Changing an antibody Fv against a DUF2188 protein

The starting design is an antibody Fv set against a DUF2188 domain-containing protein from Amycolatopsis. All structures and binding effects described here come from computation, and none has been measured.

Target sequence: MAEGDVHTYYEDGLWKNRVEGGRRASNTSPRRVDAVLAGRQIARKRRVGHFVHTPEGEVETERDFRPRRTER

Starting design: VH: QVHLVQSGAEVKKPGASVKVSCKASGYISTNYFLHWVRQAPGQRLEWMGWINIGNGDTRYSQKFQDRVTITRDTSASTAYMELSSLRSEDTAVYYCALANIFSSGQAMDIWGQGTMVTVSS VL: DIVMTQSPDSLAVSLGERATINCKSSQNLSYEGSRRNYLAWYQQKPGQPPKLLFYWASNRASGVPDRFSGSGSGTDFTLTISSLQAEDVAVYYCHQSLRSPRTFGGGTKVEIK

The two are predicted to dock like this:
């Protein structure tokens, strides 16, 4: 399920974090690295996916902190 | 519900340009890419590029980079694709499609009806 | 460019029988450290635009019947129709959205035998 995933994205001169599903994380920074680190912390604690977008909106990287199912 | 309605069929001569419109009915948030995808008769779908509805940034397939321009008019809820220096192999149906930037793997889940462009001498 | 290769090119299946469509990508369709594959499936009926069936390889789009399933990971993906219905006659395309240019497979035409 992608519900609750965290997205780090660029808008209006600031890097921001939001949670997929309509709730917005209130992290903003003029620096990409700071927003990415904040977004990663949120996703890790919530055990969800973390998507980092280019300024144009494409997914650039993804980290997956969701609980693993039993591997086969 | 968002629907995409495209402009009507076009017949063009080689060397001309065509501009296809794609109008959204209903509300569109700024969190979308609008893609242009074409399909020549009997051929596979071919991605041409997208525009970020929210900020106007574009990305083009290298194949079309020199000939395609994608634009938008946010007040009219309309996007445009202009293809210049037309050749007979540009004969195709041209589709617009929406993909949410933040969900569903950015898959194209809303499609226009398609616009046939025929290039013949 | 990521090349998407579908097989077979066409498939004739009796009503109620299973149809299986394969898609291979020339590169892994996931980011390092991710379990998500940027692979979608589309259905296209004659004279109509494509319709999204699956995203992230196996996530069902709204309104897609249960007889459809998507599976696979990495470079190998499968779309299955467990019990073919008359309305399933269409061309099916896989599509990758990991890298530009976004690319489609060659399509698999499904017909009733």
């Amino acid at each position: 399920m992608a519900e609750g995933d965290v997205h780090t994205y660029y808008e209006d001169g600031l890097w921001k974090n939001r949670v997929e599903g309509g709730r917005r994380a209130s992290n903003t920074s003029p620096r990409r690295v700071d927003a990415v680190l904040a977004g990663r912390q949120i996703a890790r604690k919530r055990r969800v996916g973390h998507f980092v977008h280019t300024p144009e909106g494409e997914v650039e990287t993804e980290r997956d902190f969701r609980p693993r199912r039993t591997e086969r | 519900q968002v629907h995409l309605v495209q402009s009507g069929a076009e017949v063009k001569k080689p060397g001309a340009s065509v501009k296809v419109s794609c109008k959204a009915s209903g509300y569109i948030s700024t969190n979308y890419f609008l893609h242009w995808v074409r399909q020549a008769p009997g051929q596979r779908l071919e991605w041409m590029g997208w525009i970020n509805i929210g900020n106007g940034d574009t990305r083009y397939s290298q194949k079309f980079q020199d000939r395609v321009t994608i634009t938008r008019d946010t007040s009219a809820s309309t996007a445009y694709m202009e293809l210049s220096s037309l050749r007979s192999e540009d004969t195709a149906v041209y589709y617009c499609a929406l993909a949410n930037i933040f969900s569903s793997g950015q898959a194209m889940d809303i499609w226009g009806q398609g616009t046939m462009v025929t290039v013949s001498s | 460019d990521i090349v998407m290769t579908q097989s077979p090119d066409s498939l004739a299946v009796s009503l109620g029988e299973r149809a299986t469509i394969n898609c291979k990508s020339s590169q892994n369709l996931s980011y390092e450290g991710s379990r998500r594959n940027y692979l979608a499936w589309y259905q296209q009926k004659p004279g109509q635009p494509p319709k999204l069936l699956f995203y992230w390889a196996s996530n069902r789009a709204s309104g897609v019947p249960d007889r459809f399933s998507g599976s696979g990971s990495g470079t190998d993906f499968t779309l299955t129709i467990s019990s073919l219905q008359a309305e399933d006659v269409a061309v099916y395309y896989c599509h990758q959205s990991l890298r530009s240019p976004r690319t489609f497979g060659g399509g698999t035409k499904v017909e009733i035998k």

Numbering runs sequentially along each chain, without an antibody numbering scheme. Heavy-chain CDR-H1 and CDR-H2 meet the target's Glu56–Glu58 loop, while CDR-H3 reaches the strand residues His7, Tyr9, Arg18 and His53. Light-chain CDR-L1 lies along target Val59 to Arg68, and CDR-L3 touches Glu58. Each new design is compared with the parent, the best one so far.

Q: Heavy-chain Phe102, in CDR-H3, rests against target His7, Tyr9, Arg18 and His53, and its backbone hydrogen-bonds to His7. What does F102N do?

A: Predicted affinity falls sharply, and the complex cannot be placed reliably. A small polar amide is probably a poor substitute for a ring among these broad, flat side chains.

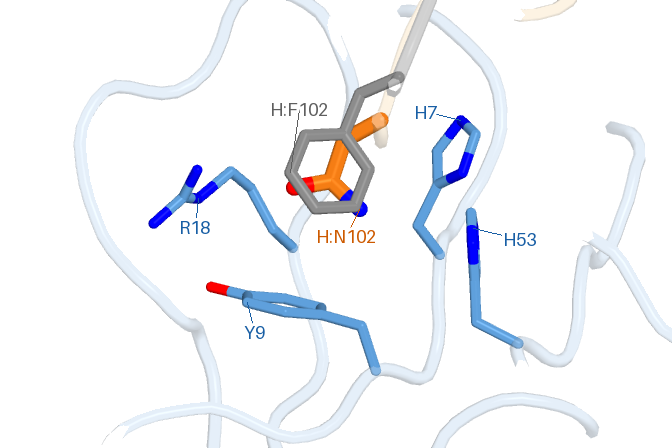
Heavy-chain F102N beside target His7, Tyr9, Arg18 and His53, with the old side chain gray, the new one orange and the target's residues blue. The close-ups each come from a single predicted structure, whose polar contacts are dashed; the description keeps to bonds found in a majority of the models.

Q: Heavy-chain Asp57, in CDR-H2, touches the like-charged target Glu56, and light-chain Tyr38, in CDR-L1, hydrogen-bonds to target Glu62. How does heavy-chain D57Y with light-chain Y38D fare?

A: Predicted affinity rises, and both changes enter the parent. Tyr57 lies against Glu56 without repelling it. Asp38 makes no lasting contact, and CDR-L3 loses its bonds to target Glu58. Relief of the charge clash may outweigh these losses, though neither change is tested alone.

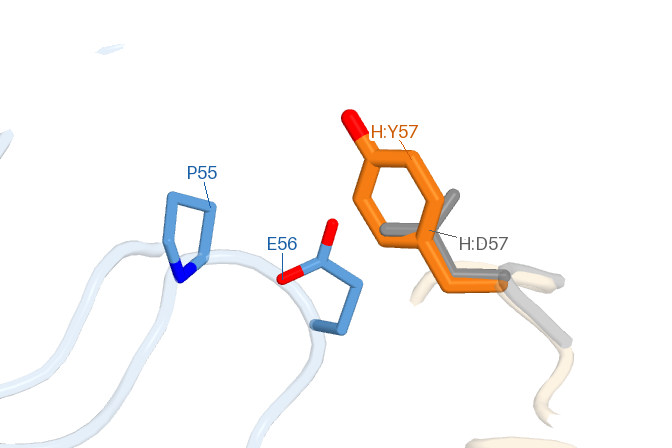
Heavy-chain D57Y beside target Pro55 and Glu56.

Q: Heavy-chain Tyr57 lies against target Glu56. Light-chain Arg36, in CDR-L1, forms salt bridges with target Asp5 and Glu62 and touches Phe51 and Arg66. What follows from heavy-chain Y57T with light-chain R36F?

A: There is a large fall in predicted affinity. Thr57 still touches Glu56 and Phe36 still meets Phe51, but the salt bridges vanish, as do hydrogen bonds from light-chain Tyr31 and Ser34. Removing a positive charge from this acidic patch is a likely cause, although the smaller Thr57 may contribute.

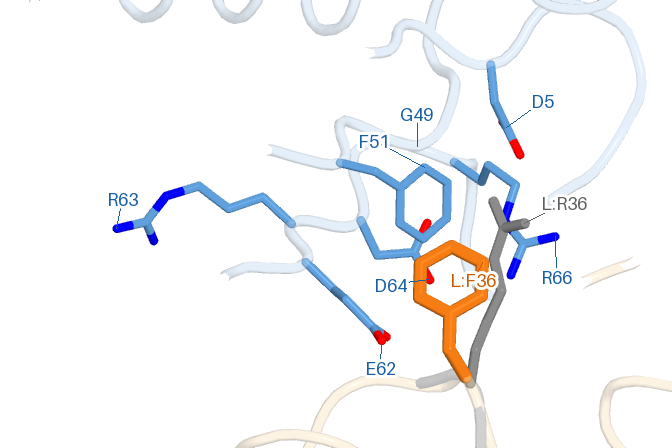
Light-chain R36F among target Asp5, Phe51, Glu62, Asp64 and Arg66.

Q: What if heavy-chain Tyr57, against target Glu56, changes alone, through Y57E?

A: Predicted affinity falls steeply, and no dependable binding geometry emerges. Glutamate presumably brings back the repulsion with Glu56.

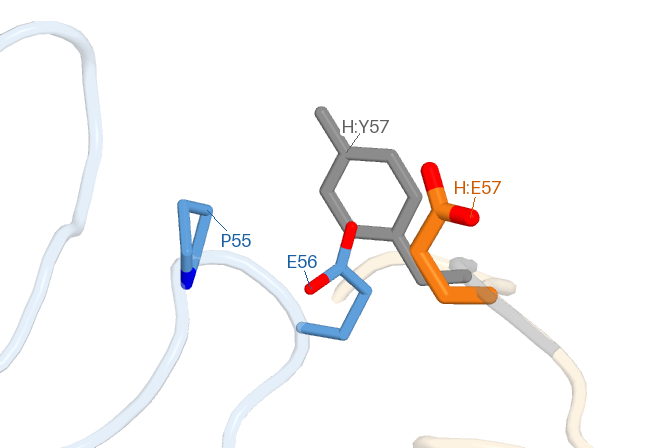
Heavy-chain Y57E beside target Pro55 and Glu56.

Q: Light-chain Tyr31, in CDR-L1, hydrogen-bonds to the backbone of target Val59 and touches Glu60, while light-chain Arg36 pairs with target Asp5 and Glu62. What about light-chain Y31V/R36D?

A: Again predicted affinity falls a long way, with the pose left uncertain. Valine has no side-chain hydrogen-bond donor, and aspartate would face acidic residues. Either could be responsible.

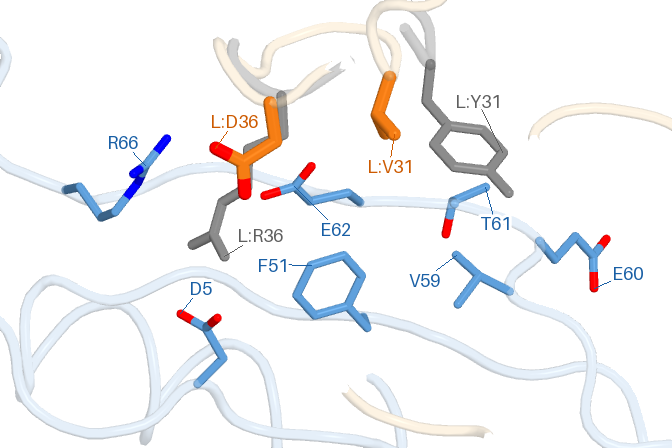
Light-chain Y31V/R36D laid onto the parent's pose, near target Asp5, Phe51, Val59, Glu60 and Glu62.

Q: Heavy-chain Asn31, in CDR-H1, only grazes target Arg18, and light-chain Asp38 has no regular partner. What comes of heavy-chain N31Y with light-chain D38Y?

A: Predicted affinity rises, and this design becomes the parent. Heavy-chain Tyr31 hydrogen-bonds to target Glu11 and lies against Glu11 and Arg18. The restored light-chain Tyr38 bonds to Glu62 again, and light-chain Arg102 recovers its salt bridge with Glu58. Both tyrosines plausibly help by offering hydroxyls to glutamates.

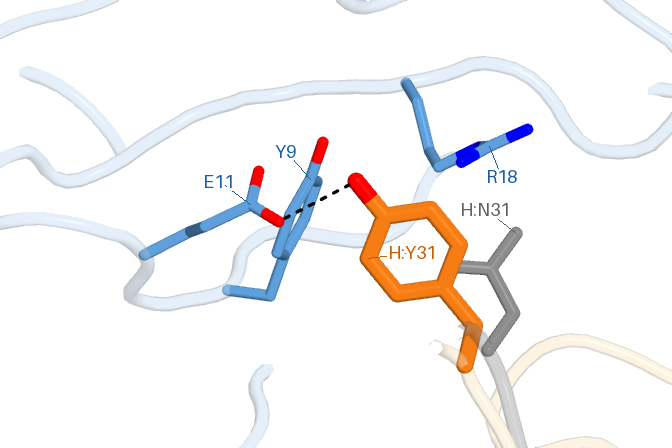
Heavy-chain N31Y beside target Tyr9, Glu11 and Arg18.

Q: Heavy-chain Tyr31 now meets target Glu11 and Arg18, whereas light-chain Asn59, in CDR-L2, makes no sustained contact. How does heavy-chain Y31G with light-chain N59T compare?

A: It brings a fall in predicted affinity. Neither new residue engages the target, and light-chain Trp56 loses touch with target Phe51. The missing tyrosine is the likelier cause, since glycine has no side chain to reach the strands.

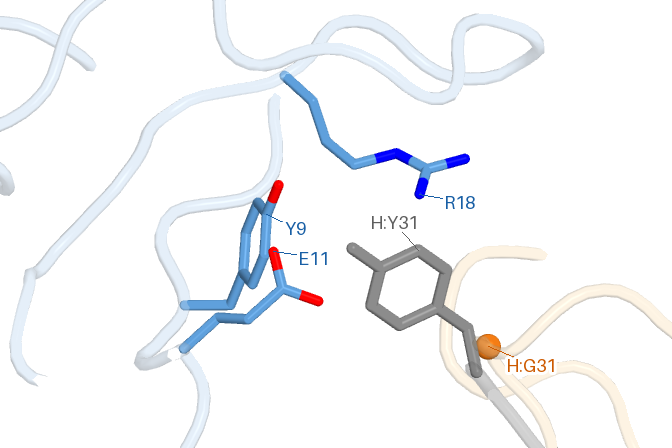
Heavy-chain Y31G near target Tyr9, Glu11 and Arg18.

Q: Heavy-chain Phe102 sits in the target's His7 patch, and its neighbour Ser103 touches target Glu20. What happens with heavy-chain F102P/S103T?

A: Predicted affinity falls heavily. Pro102 touches Glu20 instead of the patch, Thr103 finds no partner, and heavy-chain Tyr31 loses Glu11. Proline has neither an aromatic ring nor a backbone NH, which may explain the lost packing and the lost bond to His7.

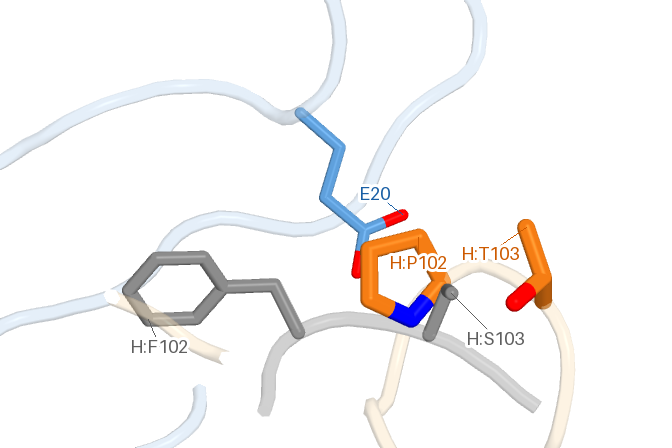
Heavy-chain F102P/S103T near target Glu20, with the old binder laid onto the new pose.

Q: Light-chain Glu32, in CDR-L1, only brushes target Glu62. Does E32S make a difference?

A: Predicted affinity holds about level, and the parent stays. Ser32 is just as marginal, so this position seems too peripheral for its charge to matter much.

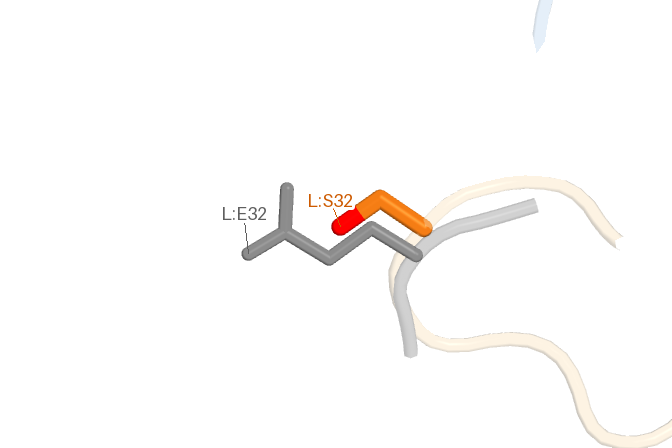
Light-chain E32S, with no target residue close enough to be drawn.

Q: Light-chain Tyr31 hydrogen-bonds to the backbone of target Val59 and touches Val59 and Glu62. What is the effect of Y31R?

A: Predicted affinity rises, and the change is carried forward. Arg31 keeps those contacts and adds a salt bridge with Glu62, while light-chain Arg36 gives up its own to that residue. Arginine probably suits the spot because it combines reach, hydrogen-bond donors and positive charge.

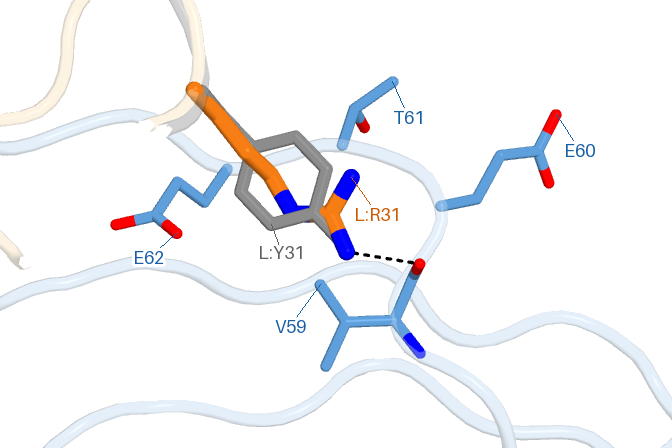
Light-chain Y31R beside target Val59, Glu60, Thr61 and Glu62.

Q: Heavy-chain Ser104, in CDR-H3, skims target Glu20, and light-chain Arg102, in CDR-L3, forms a salt bridge with target Glu58. What about heavy-chain S104T with light-chain R102K?

A: Predicted affinity is essentially unchanged, so neither is kept. Thr104 remains at the fringe and Lys102 preserves the salt bridge, suggesting that either positive side chain can serve there.

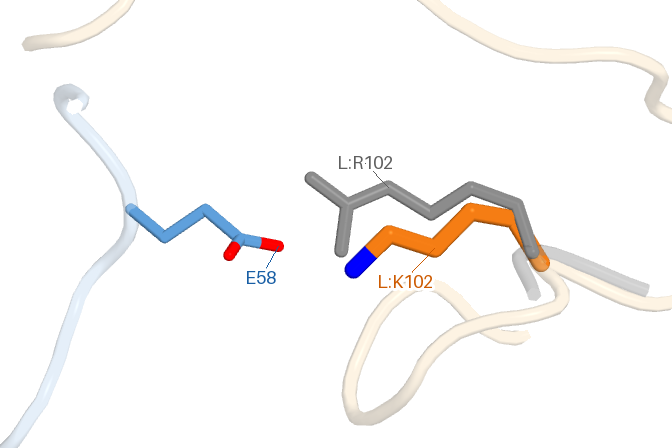
Light-chain R102K beside target Glu58.

Q: Heavy-chain Ser104 is still at the edge of target Glu20, and light-chain Arg31 bonds to target Val59 and Glu62. How does heavy-chain S104Y with light-chain R31Y do?

A: Predicted affinity falls. Tyr104 settles on nothing, and light-chain Tyr31 keeps the Val59 bond but cannot form the salt bridge. This fits the earlier preference for arginine, although Tyr104 may have its own cost.

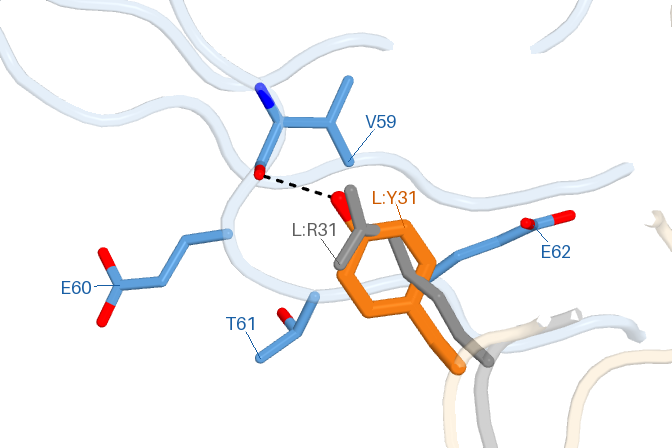
Light-chain R31Y beside target Val59, Glu60, Thr61 and Glu62.

Q: Heavy-chain Asn52, in CDR-H2, hydrogen-bonds to the backbone of target Glu56, and heavy-chain Phe102 covers the His7 patch. What does heavy-chain N52R/F102L bring?

A: The fall in predicted affinity is large. Arg52 bonds to the backbone of target Tyr10 and Pro55 instead. Leu102 retains most of the patch but misses Arg18, and light-chain Arg31 loses its salt bridge. Both the longer arginine and the missing ring may disturb the fit.

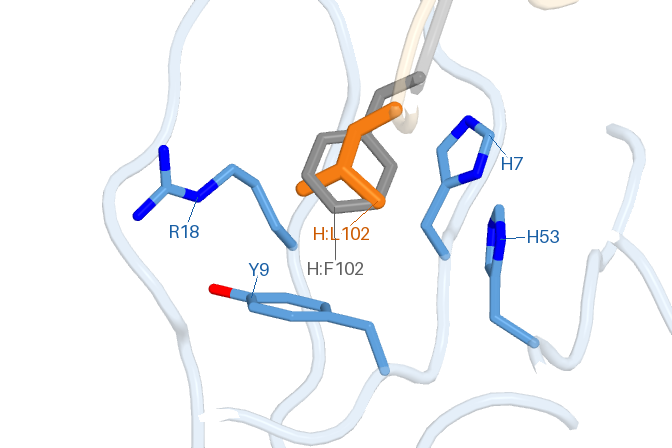
Heavy-chain F102L beside target His7, Tyr9, Arg18 and His53.

Q: Heavy-chain Phe102 contacts target His7, Tyr9, Arg18 and His53. What does F102I do by itself?

A: Predicted affinity falls, though less than with asparagine. Ile102 keeps the backbone bond and touches His7 and Arg18, but not Tyr9 or His53. A branched hydrophobic side chain apparently cannot span what the ring does.

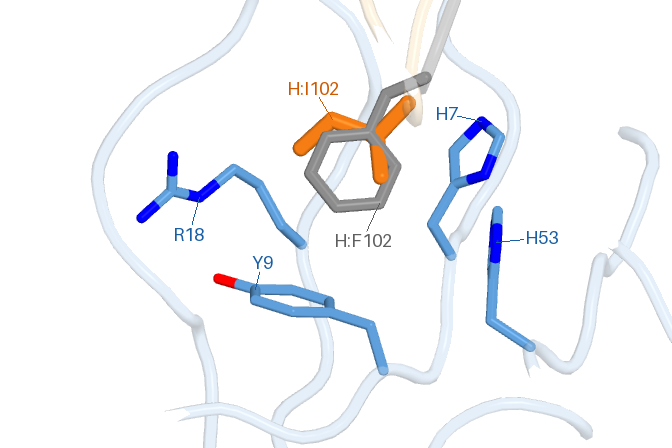
Heavy-chain F102I beside target His7, Tyr9, Arg18 and His53.

Q: Heavy-chain Tyr31 hydrogen-bonds to target Glu11 and Arg18 and rests against them and Tyr9. Light-chain Arg35, in CDR-L1, pairs with target Asp64 and bonds to the Arg66 backbone, close to the positive charges of Arg66 and Arg68. What results from heavy-chain Y31H with light-chain R35I?

A: This design's predicted affinity falls. His31 keeps the hydrogen bonds without the packing, and Ile35 scarcely reaches Asp64. Salt bridges from light-chain Arg31 and Arg102 also disappear. These losses seem to outweigh any relief from repulsion.

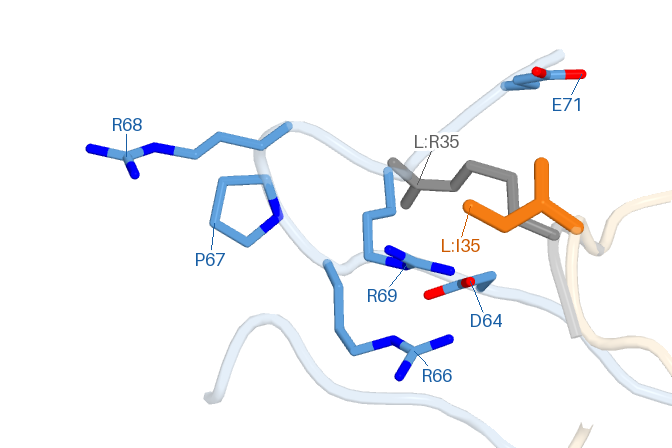
Light-chain R35I near target Asp64, Arg66, Pro67 and Arg68.

Q: Heavy-chain Asn52 bonds to the backbone of target Glu56, and light-chain Tyr55, in the framework, touches target Met1. What about heavy-chain N52Q with light-chain Y55D?

A: Here predicted affinity falls. Gln52 loses the bond and Asp55 leaves Met1. Glutamine may be too long for this backbone contact, and aspartate offers methionine little nonpolar surface, but the two effects cannot be separated.

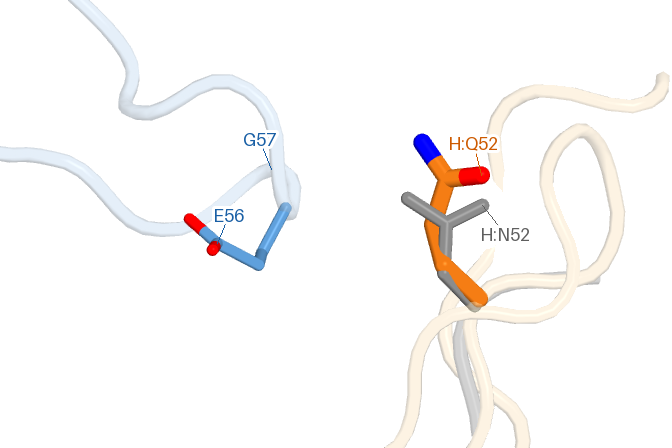
Heavy-chain N52Q beside target Glu56 and Gly57.

Q: Heavy-chain Phe102 occupies the His7 patch, while light-chain Arg36 pairs with target Asp5 and touches Phe51 and Arg66. How does heavy-chain F102L with light-chain R36K fare?

A: Predicted affinity falls markedly. Lys36 keeps Asp5 and Phe51 but no longer lies against Arg66, and both Leu102 and heavy-chain Tyr31 lose target Arg18. The absent ring is again a suspect, though the contacts do not fully explain so large a drop.

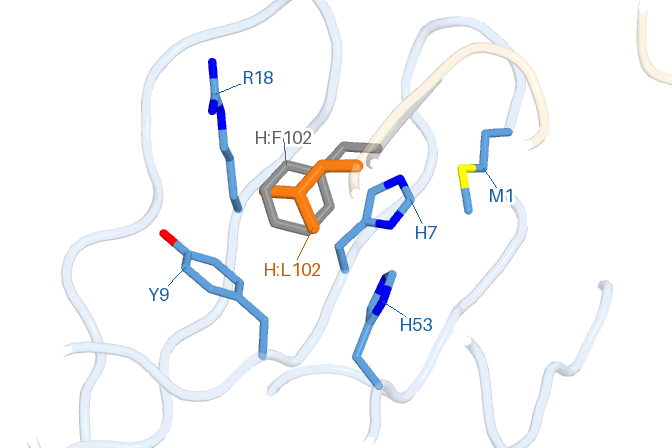
Heavy-chain F102L near target His7, Tyr9, Arg18 and His53.

The best design overall carries heavy-chain N31Y/D57Y and light-chain Y31R, with light-chain Tyr38 back as it began. Its predicted affinity is far above that of the start, and its interface is modelled with confidence.

Final design: VH: QVHLVQSGAEVKKPGASVKVSCKASGYISTYYFLHWVRQAPGQRLEWMGWINIGNGYTRYSQKFQDRVTITRDTSASTAYMELSSLRSEDTAVYYCALANIFSSGQAMDIWGQGTMVTVSS VL: DIVMTQSPDSLAVSLGERATINCKSSQNLSREGSRRNYLAWYQQKPGQPPKLLFYWASNRASGVPDRFSGSGSGTDFTLTISSLQAEDVAVYYCHQSLRSPRTFGGGTKVEIK

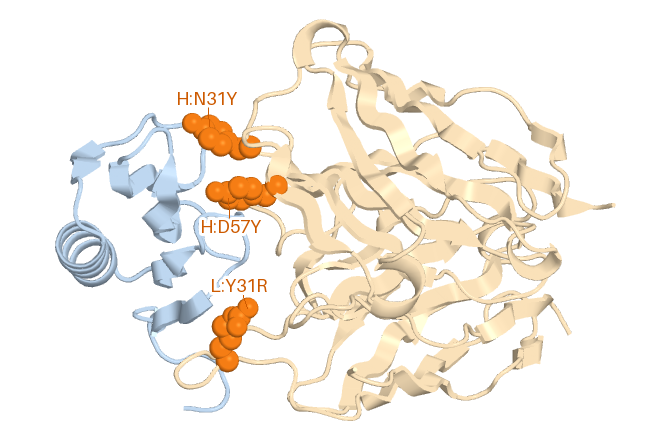
The whole final complex, with the target pale blue, the binder pale orange and the side chains that differ from the start as orange spheres.

What does this target want from a binder? On its strand face, the predictions favor aromatic rings: heavy-chain Phe102 across target His7, Tyr9, Arg18 and His53, and heavy-chain Tyr31 reaching Glu11 and Arg18. Beside target Glu56 they favor an uncharged tyrosine at heavy-chain 57 and, less certainly, the short Asn52 for the backbone bond.

Along the acidic surface they favor positive charges and hydrogen-bond donors. Light-chain Arg31 and Tyr38 meet target Glu62, Arg35 meets Asp64, and Arg36 meets Asp5. Target Glu58 pairs with heavy-chain Arg59 and with arginine or lysine at light-chain 102. Only for light-chain Arg31 does a single change isolate the benefit.

The predictions argue against acidic side chains facing target Glu56 or the Asp5 and Glu62 patch, against giving up the light-chain arginines that meet that surface for neutral residues, and above all against replacing heavy-chain Phe102 with a polar, aliphatic or proline residue.